Mutations at the interface between a nanobody and CutA

The target is CutA, the periplasmic divalent cation tolerance protein. The site spans a helical surface, a neighbouring group of strands and the loops beside them, and it includes several glutamates.

Target sequence: MDGASGSESGYRIVMVTAPAESAGQMARALVKRGLAACVNVVPGLKSIYRWRGNVEESSEVLLIAKTTSGAVGRLIEAVRELHPYEVPEIVSIEIAEGLPEYLRWISESVP

Starting nanobody (VHH) sequence: EVQLVESGGGLVQPGGSLRLSCAASGFTFSDHFMSWVRQAPGKGLEWIGRIGLSGYAMYNPSLQSLVTISRDNSKNTLYLQMNSLRAEDTATYYCARIFKTRSEERYYWGQGTTVTVSS

Backbone model:
Amino acid sequence: MDGASGSESGYRIVMVTAPAESAGQMARALVKRGLAACVNVVPGLKSIYRWRGNVEESSEVLLIAKTTSGAVGRLIEAVRELHPYEVPEIVSIEIAEGLPEYLRWISESVP
Amino acid sequence: EVQLVESGGGLVQPGGSLRLSCAASGFTFSDHFMSWVRQAPGKGLEWIGRIGLSGYAMYNPSLQSLVTISRDNSKNTLYLQMNSLRAEDTATYYCARIFKTRSEERYYWGQGTTVTVSS
């Protein structure tokens, strides 16, 4: 059965980490552009990772965007445009279920 | 080694247009953001803009109406189109690869090309 291009059912959480100074502006842009219904900006994130053989730490901010499955690609493109890093951390997670009224609101907020 | 070589600078009359080129080598050009930066005589560096992998460009808002950044990945070349030039646009123009990650920030610069806007 053929599928329609650009339309997917479902909802996603997209997680992005960013420096504190860029997170708020990025979140506002994603909502204003209709790419996310809501973006939580969570301060106090400590990123622990391996870099050149060493375990390093950075203080960052976590953005949690709520959007539709069909908008994820456009959302990722926008984050890459806005993010100060050349390879930003961007991952998505499928929302298995949620409050129906809230999920409908996501759909209405993301054209 | 990363090499960036700008060209196309010179003397131009006020109101004129100029297209600068930057030939890139020593890295996979299509995999990296590329930037233009300028420095007017006696002034600090001024960021002009950045172009991403898909061709999206971001600009310094004060210069947005005057410039267009483009890239040709098949030729490993970055371009800066400038229009309606004024005397205050006189500067050395640099092609740059500005690499930023969570862990580091690295800058690769060309030698620059000088643009003089004068009667």
């Amino acid at each position: 059965m053929d599928g329609a291009s650009g339309s997917e059912s479902g909802y996603r959480i997209v997680m992005v980490t960013a420096p504190a100074e860029s997170a708020g502006q990025m979140a506002r842009a994603l909502v204003k552009r209709g790419l996310a219904a809501c973006v939580n900006v969570v301060p106090g994130l400590k990123s622990i990772y391996r870099w050149r053989g060493n375990v390093e730490e950075s203080s960052e901010v976590l953005l949690i965007a709520k959007t539709t499955s069909g908008a994820v690609g456009r959302l990722i493109e926008a984050v890459r445009e806005l993010h100060p890093y050349e390879v930003p951390e961007i991952v998505s997670i499928e929302i298995a279920e949620g409050l129906p009224e809230y999920l409908r609101w996501i759909s209405e907020s993301v054209p | 080694e990363v090499q960036l070589v700008e060209s196309g600078g010179g003397l131009v009359q006020p109101g004129g247009s100029l297209r600068l080129s930057c030939a890139a080598s020593g890295f996979t050009f299509s995999d990296h953001f590329m930037s233009w930066v300028r420095q007017a005589p006696g002034k600090g560096l001024e960021w002009i803009g950045r172009i991403g992998l898909s061709g999206y460009a971001m600009y310094n808002p004060s210069l947005q109406s005057l410039v267009t950044i483009s890239r040709d990945n098949s030729k490993n070349t970055l371009y800066l189109q400038m229009n309606s030039l004024r005397a205050e646009d006189t500067a050395t123009y640099y092609c740059a690869r500005i690499f930023k990650t969570r862990s580091e920030e690295r800058y690769y610069w060309g030698q620059g090309t000088t643009v003089t806007v004068s009667s």

All structures and binding outcomes described here are computed, not measured. Residues are numbered sequentially along each chain, not by an antibody scheme.

In the starting design, binder His32, Phe33, Phe99 and Lys100 gather around target Glu86, and binder Arg50 hydrogen-bonds to the backbone of target Glu81. In CDR3, Arg102 forms salt bridges with target Glu60 and Glu89, while Glu104 pairs with target Arg52.

Against the starting design, the variant combining S54L, K100M and E104D is predicted to bind more tightly. In CDR2, Ser54 has no steady contact, whereas Leu54 lies against target Glu77 and Glu81 and hydrogen-bonds to Glu81 through its backbone. Binder Gly55 and Tyr56 also gain contacts with this helix, and binder Phe33 shifts its packing from target Glu86 to Glu81. In CDR3, Met100 keeps the backbone bond to target Glu86 and adds packing against Pro84 and Tyr85, while the shorter Asp104 gives up contact with target Trp51 and the Arg52 salt bridge in this model. The added nonpolar contact may outweigh those losses, although no single mutation can be credited. All three are carried forward in the running best.

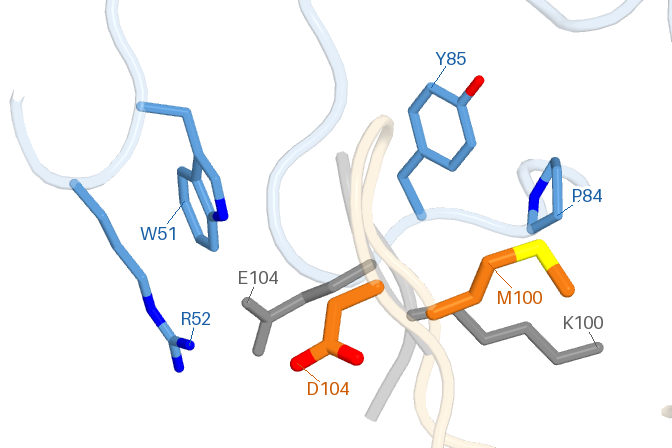
K100M and E104D are shown with old side chains in gray, new ones in orange, and target Trp51, Arg52, Pro84 and Tyr85 in blue. Only one of the repeated predictions is pictured each time, with dashes for its possible hydrogen bonds; only those that persist from model to model count as bonds in the text.

For F33K, the predicted consequence for complex formation is a large gain. In CDR1, Phe33 rests against target Arg80 and Glu81, whereas Lys33 hydrogen-bonds to the backbone of target Arg80, His83 and Tyr85. Its ammonium group probably suits the carbonyl oxygens exposed where the helix gives way to a loop, which a phenyl ring cannot satisfy. The mutation is kept.

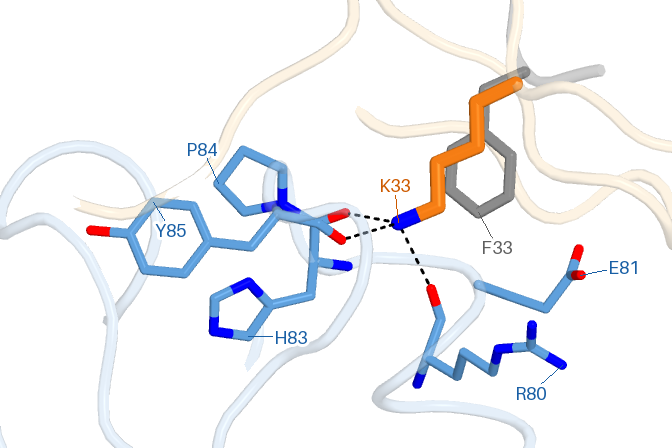
F33K is shown with target Arg80, Glu81, His83, Pro84 and Tyr85.

The complex with the L53F variant is predicted to be less tight than that of the running best. This CDR2 position keeps its backbone bond to target Glu81, and the new ring reaches target Arg80. However, binder Leu54 loses target Glu77, and binder Tyr56 loses target Ala78 and Leu82, suggesting that the ring unseats its neighbours. Leu53 stays.

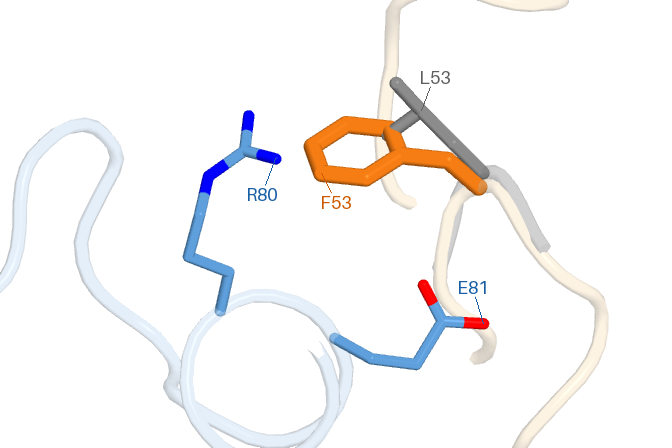
L53F is shown beside target Arg80 and Glu81.

The combination of K33E, L53R and M100F is a heavy loser for predicted binding. No reliable arrangement of the complex emerges, so its contacts cannot be described. Glutamate at binder position 33 could not donate the lysine's hydrogen bonds to the target backbone, but this variant does not separate the three mutations. None is kept.

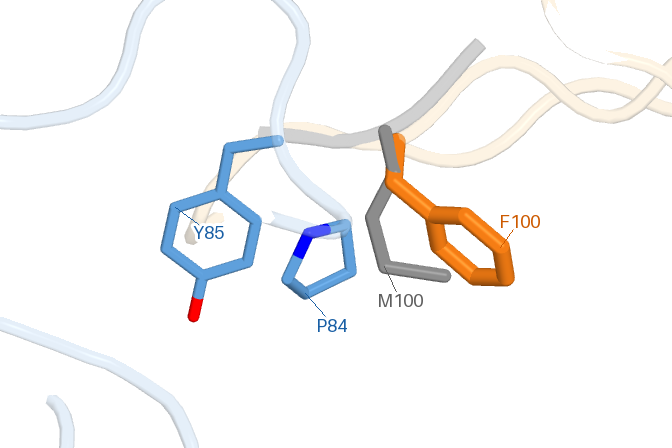
M100F, one of the three mutations, is shown with target Pro84 and Tyr85.

With G52R in place, the binder is expected to hold the target far more loosely. Gly52 in CDR2 only grazes target Glu81, and the arginine variant cannot be placed on the target with confidence. Despite the nearby negative charge, there may be no room for a large side chain where the loop approaches the helix. Gly52 is retained.

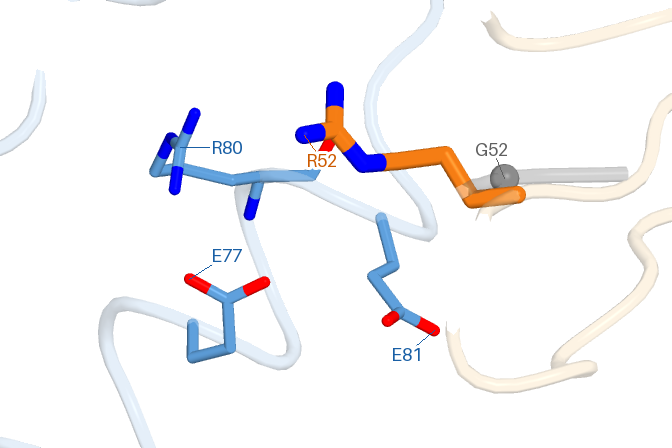
G52R is shown near target Glu77, Arg80 and Glu81.

Compared with the running best, the Y56R variant has weaker predicted binding. Tyr56 in CDR2 covers target Arg33, Ala78, Glu81 and Leu82 and makes a backbone bond to Glu81. Arginine keeps only the packing against target Arg33 and Glu81, and brings its positive charge close to that of Arg33. Repulsion and lost nonpolar contact are both plausible causes, and the tyrosine stays.

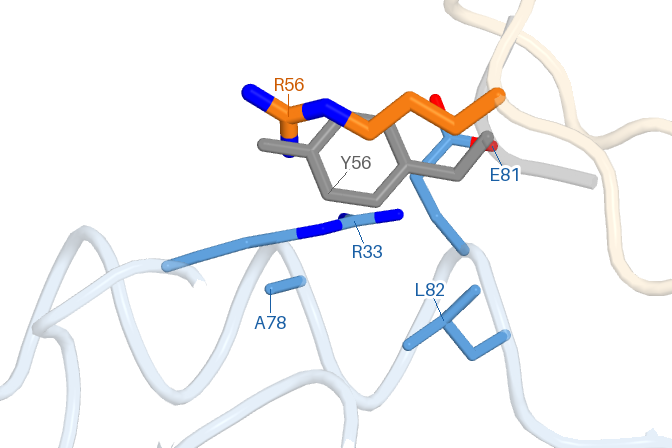
Y56R is shown with target Arg33, Ala78, Glu81 and Leu82.

The computed effect of G55K, I98K and F99H together is a large loss of binding. In CDR2, Lys55 preserves the glycine's backbone bond to target Glu81. In CDR3, position 98 remains at the fringe of target Glu86, while His99 keeps the packing against that residue and adds a hydrogen bond. Elsewhere, binder Tyr56 loses target Ala78 and binder Met58 loses target Ser22. A disturbed CDR2 is one possible reading, but the loss cannot be assigned to one mutation, and all three are dropped.

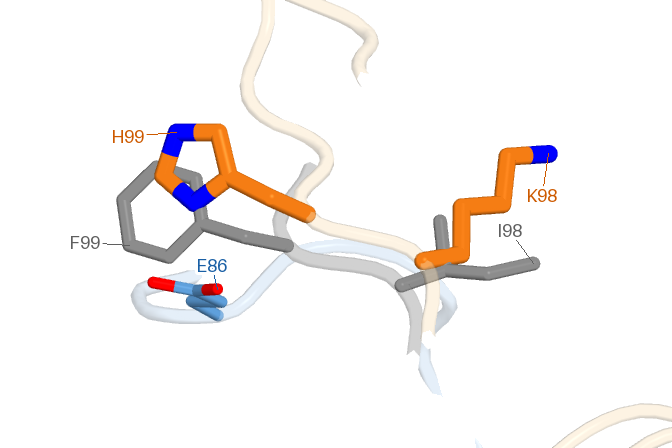
F99H and I98K are shown beside target Glu86.

The modelled complex with the R102Y variant is far weaker than that of the running best. Arg102 in CDR3 bridges target Glu60 and Glu89, hydrogen-bonds to Thr17, and lies against Ser47, Tyr49 and Tyr85. Tyrosine retains much of the packing but none of these polar bonds, and binder Ser103 loses its hydrogen bonds to target Tyr49 and Glu56. This acidic pocket appears to favor a positive hydrogen-bond donor, and Arg102 remains.

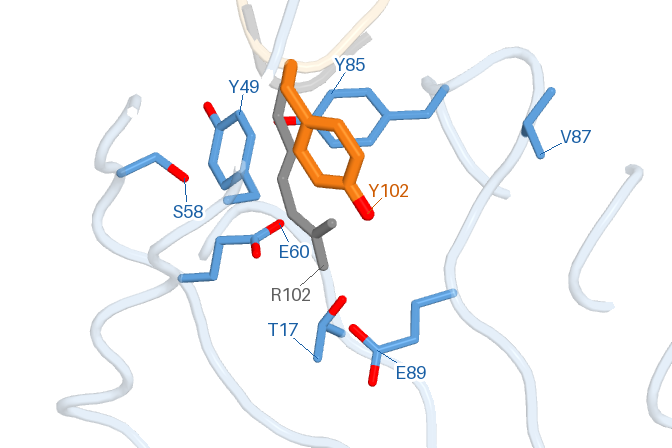
R102Y is shown among target Thr17, Tyr49, Glu60, Tyr85 and Glu89.

M58K ranks as a major setback for predicted binding. Met58 in CDR2 nestles against target Ser22, Gln25 and Met26, whereas lysine offers only a hydrogen bond to Gln25. Binder Tyr56 also loses target Ala78 and Leu82, and binder Tyr59 loses its backbone bond to target Gln25. A charged tip seems a poor substitute for nonpolar packing here, and the mutation is dropped.

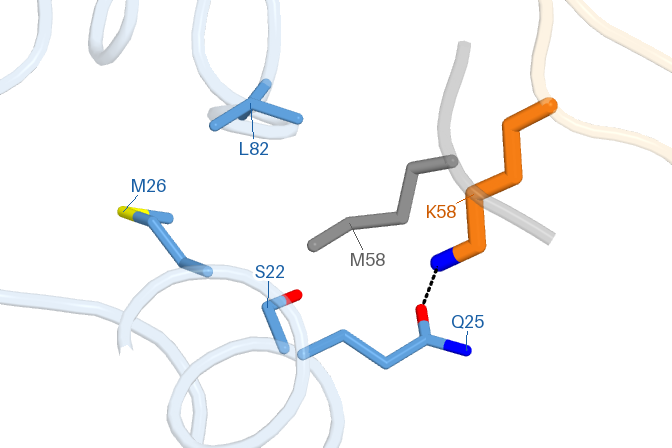
M58K is shown with target Ser22, Gln25, Met26 and Leu82.

Once R102I is introduced, the binder is predicted to bind more loosely. Isoleucine touches target Tyr49, Ser58, Glu60 and Tyr85 but cannot reproduce the arginine's salt bridges or its bond to target Thr17. Binder Ser103 again loses its hydrogen bonds, and binder Asp104 loses a salt bridge to target Arg52 that is present in the running best. As with tyrosine, packing apparently cannot replace the polar network, though the penalty is smaller. Arg102 is kept.

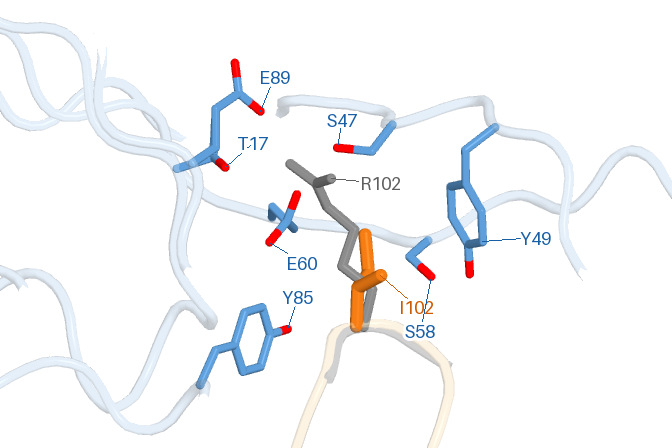
R102I is shown among target Thr17, Tyr49, Ser58, Glu60, Tyr85 and Glu89.

Set against the running best, M100F alone gives weaker computed binding. Both side chains contact target Pro84 and Tyr85, and the backbone bond to target Glu86 persists. Only the contact between binder Arg102 and target Ser47 disappears, so the contacts explain little. The flexible methionine may simply fit better, and it stays.

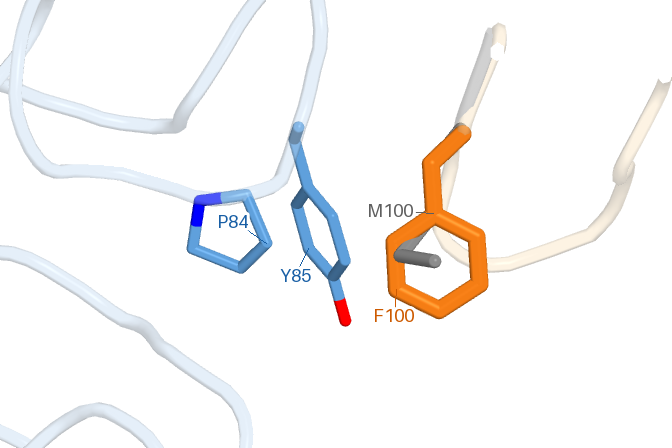
M100F is shown against target Pro84 and Tyr85.

For A57T, the predicted result is a gain in binding. Ala57 in CDR2 only brushes target Leu82, and Thr57 makes similarly faint contact with target Gln25 and Leu82. These contacts do not account for the gain, although a β-branched residue might steady the segment between binder Tyr56 and Met58. The variant becomes the running best.

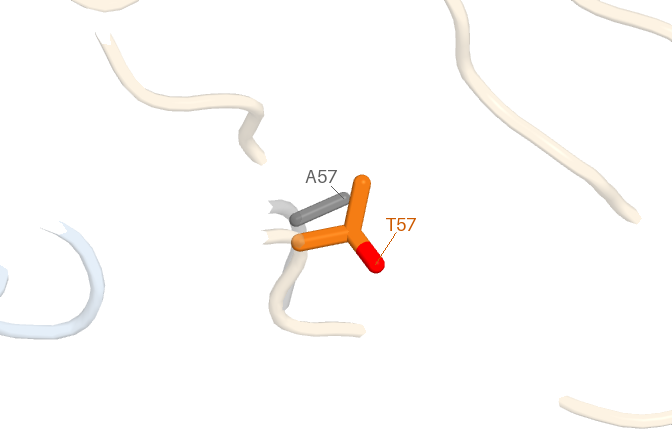
A57T is shown with no target residue close enough to be drawn.

The complex with the G52H variant is expected to be far less tight than that of the running best. The glycine lies just within reach of target Glu81, and with histidine no dependable binding geometry is found. Histidine and arginine thus behave alike, which suggests a need for either the small size or the backbone freedom of glycine. Binder Gly52 stays.

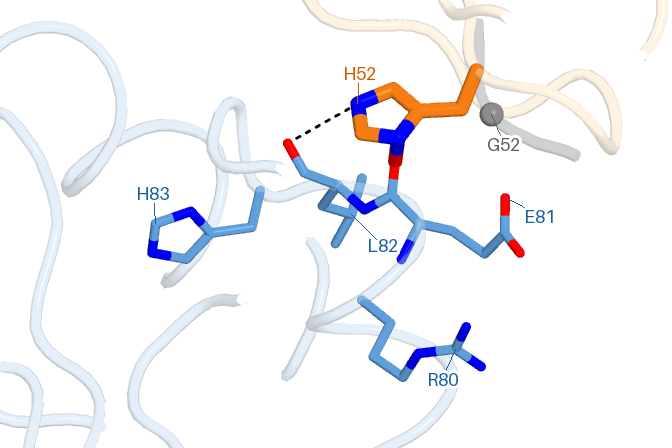
G52H is shown near target Arg80, Glu81, Leu82 and His83.

T101S is roughly neutral for predicted binding. Threonine and serine at this CDR3 position both merely skim target Trp51 and Tyr85, so the methyl group probably contributes little. The running best keeps Thr101.

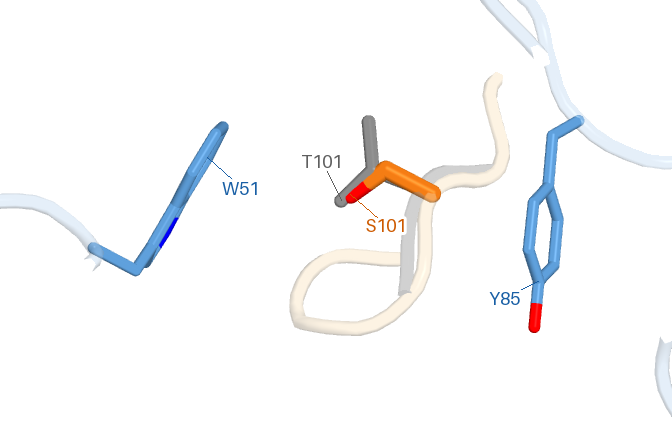
T101S is shown with target Trp51 and Tyr85.

With F99R in place, the binder is predicted to bind about as before. Like phenylalanine, the CDR3 arginine leans on target Glu86, forming no salt bridge despite the opposite charges. Binder Thr101 gains contact with target Trp51 and binder Arg102 gains a backbone bond to target Ser58, without evident benefit. Phe99 is retained.

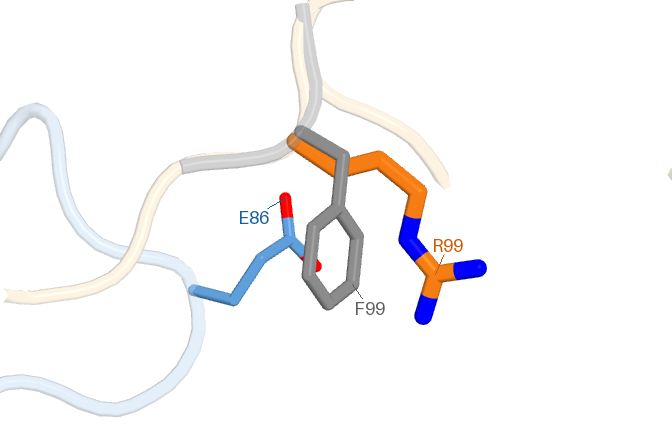
F99R is shown beside target Glu86.

Relative to the running best, the CDR2 variant carrying L54H, T57Y and Y59I is modelled as binding more weakly. Binder His54 keeps the leucine's contacts with target Glu81 but loses Glu77. Binder Tyr57 stays peripheral, near target Arg33 and Leu82, and binder Ile59 preserves the backbone bond to target Gln25. Binder Met58 also loses target Ser22. Reduced packing on the helices may be responsible, but the individual effects are unresolved, and none of the mutations is kept.

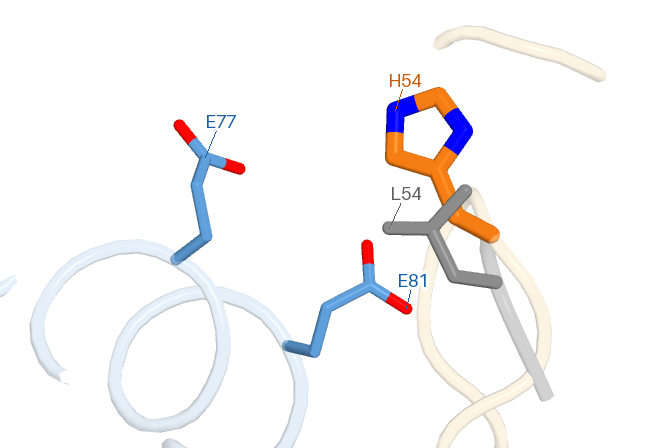
L54H is shown with target Glu77 and Glu81.

The computed consequence of M58N is a large loss of binding. In the running best, Met58 contacts target Ser22, Gln25 and Leu82. Asparagine keeps the latter two and adds a hydrogen bond to the Leu82 backbone, but no longer reaches Ser22. Together with the lysine result, this suggests that a hydrogen bond does not compensate for a long nonpolar side chain here. The methionine remains.

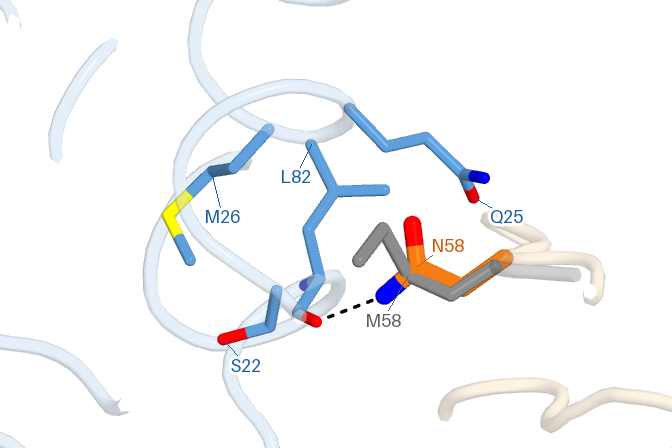
M58N is shown with target Ser22, Gln25, Met26 and Leu82.

The complex with the Y59L variant is predicted to be about as tight as that of the running best. This CDR2 position bonds to target Gln25 through its backbone, which probably explains why leucine serves as well as tyrosine. Binder Met58 trades target Ser22 for Met26, and binder Arg102 gains a backbone bond to target Ser58. The mutation is not carried forward.

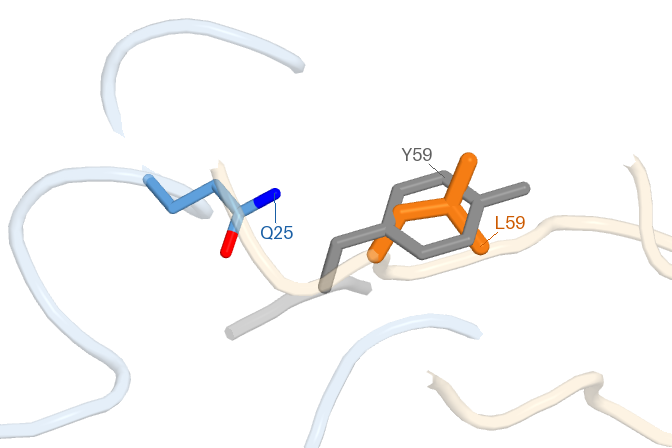
Y59L is shown beside target Gln25.

The best design overall carries F33K, S54L, A57T, K100M and E104D. Its predicted binding is far better than that of the starting design, and its interface is modelled with confidence.

Final sequence: EVQLVESGGGLVQPGGSLRLSCAASGFTFSDHKMSWVRQAPGKGLEWIGRIGLLGYTMYNPSLQSLVTISRDNSKNTLYLQMNSLRAEDTATYYCARIFMTRSDERYYWGQGTTVTVSS

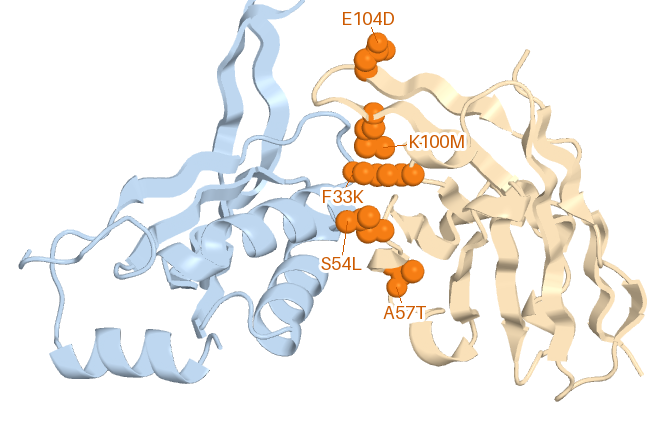
The final complex is shown with the target in pale blue, the binder in pale orange and the side chains that differ from the start as orange spheres.

For this target, the predictions favor positive charge at two specific binder positions: Lys33, which bonds to the backbone of target Arg80, His83 and Tyr85, and Arg102, which pairs with target Glu60 and Glu89. They also favor nonpolar or aromatic side chains along the target helices, supplied by binder Leu54, Tyr56 and Met58, and a flexible Met100 against target Pro84 and Tyr85. Binder backbone bonds to target Gln25, Glu81 and Glu86 complete the interface, along with Ser103 and Asp104 of CDR3 around target Trp51 and Arg52. Threonine is preferred to alanine at binder position 57, while positions 59, 99 and 101 tolerate the single mutations tried.

On the binder, the predictions argue against large residues at position 52, phenylalanine at 53 or 100, arginine at 56, polar or charged residues at 58, and uncharged replacements at 102. Although the site is rich in glutamate, added positive charge appears to help predicted binding only where it has both room and well-placed partners.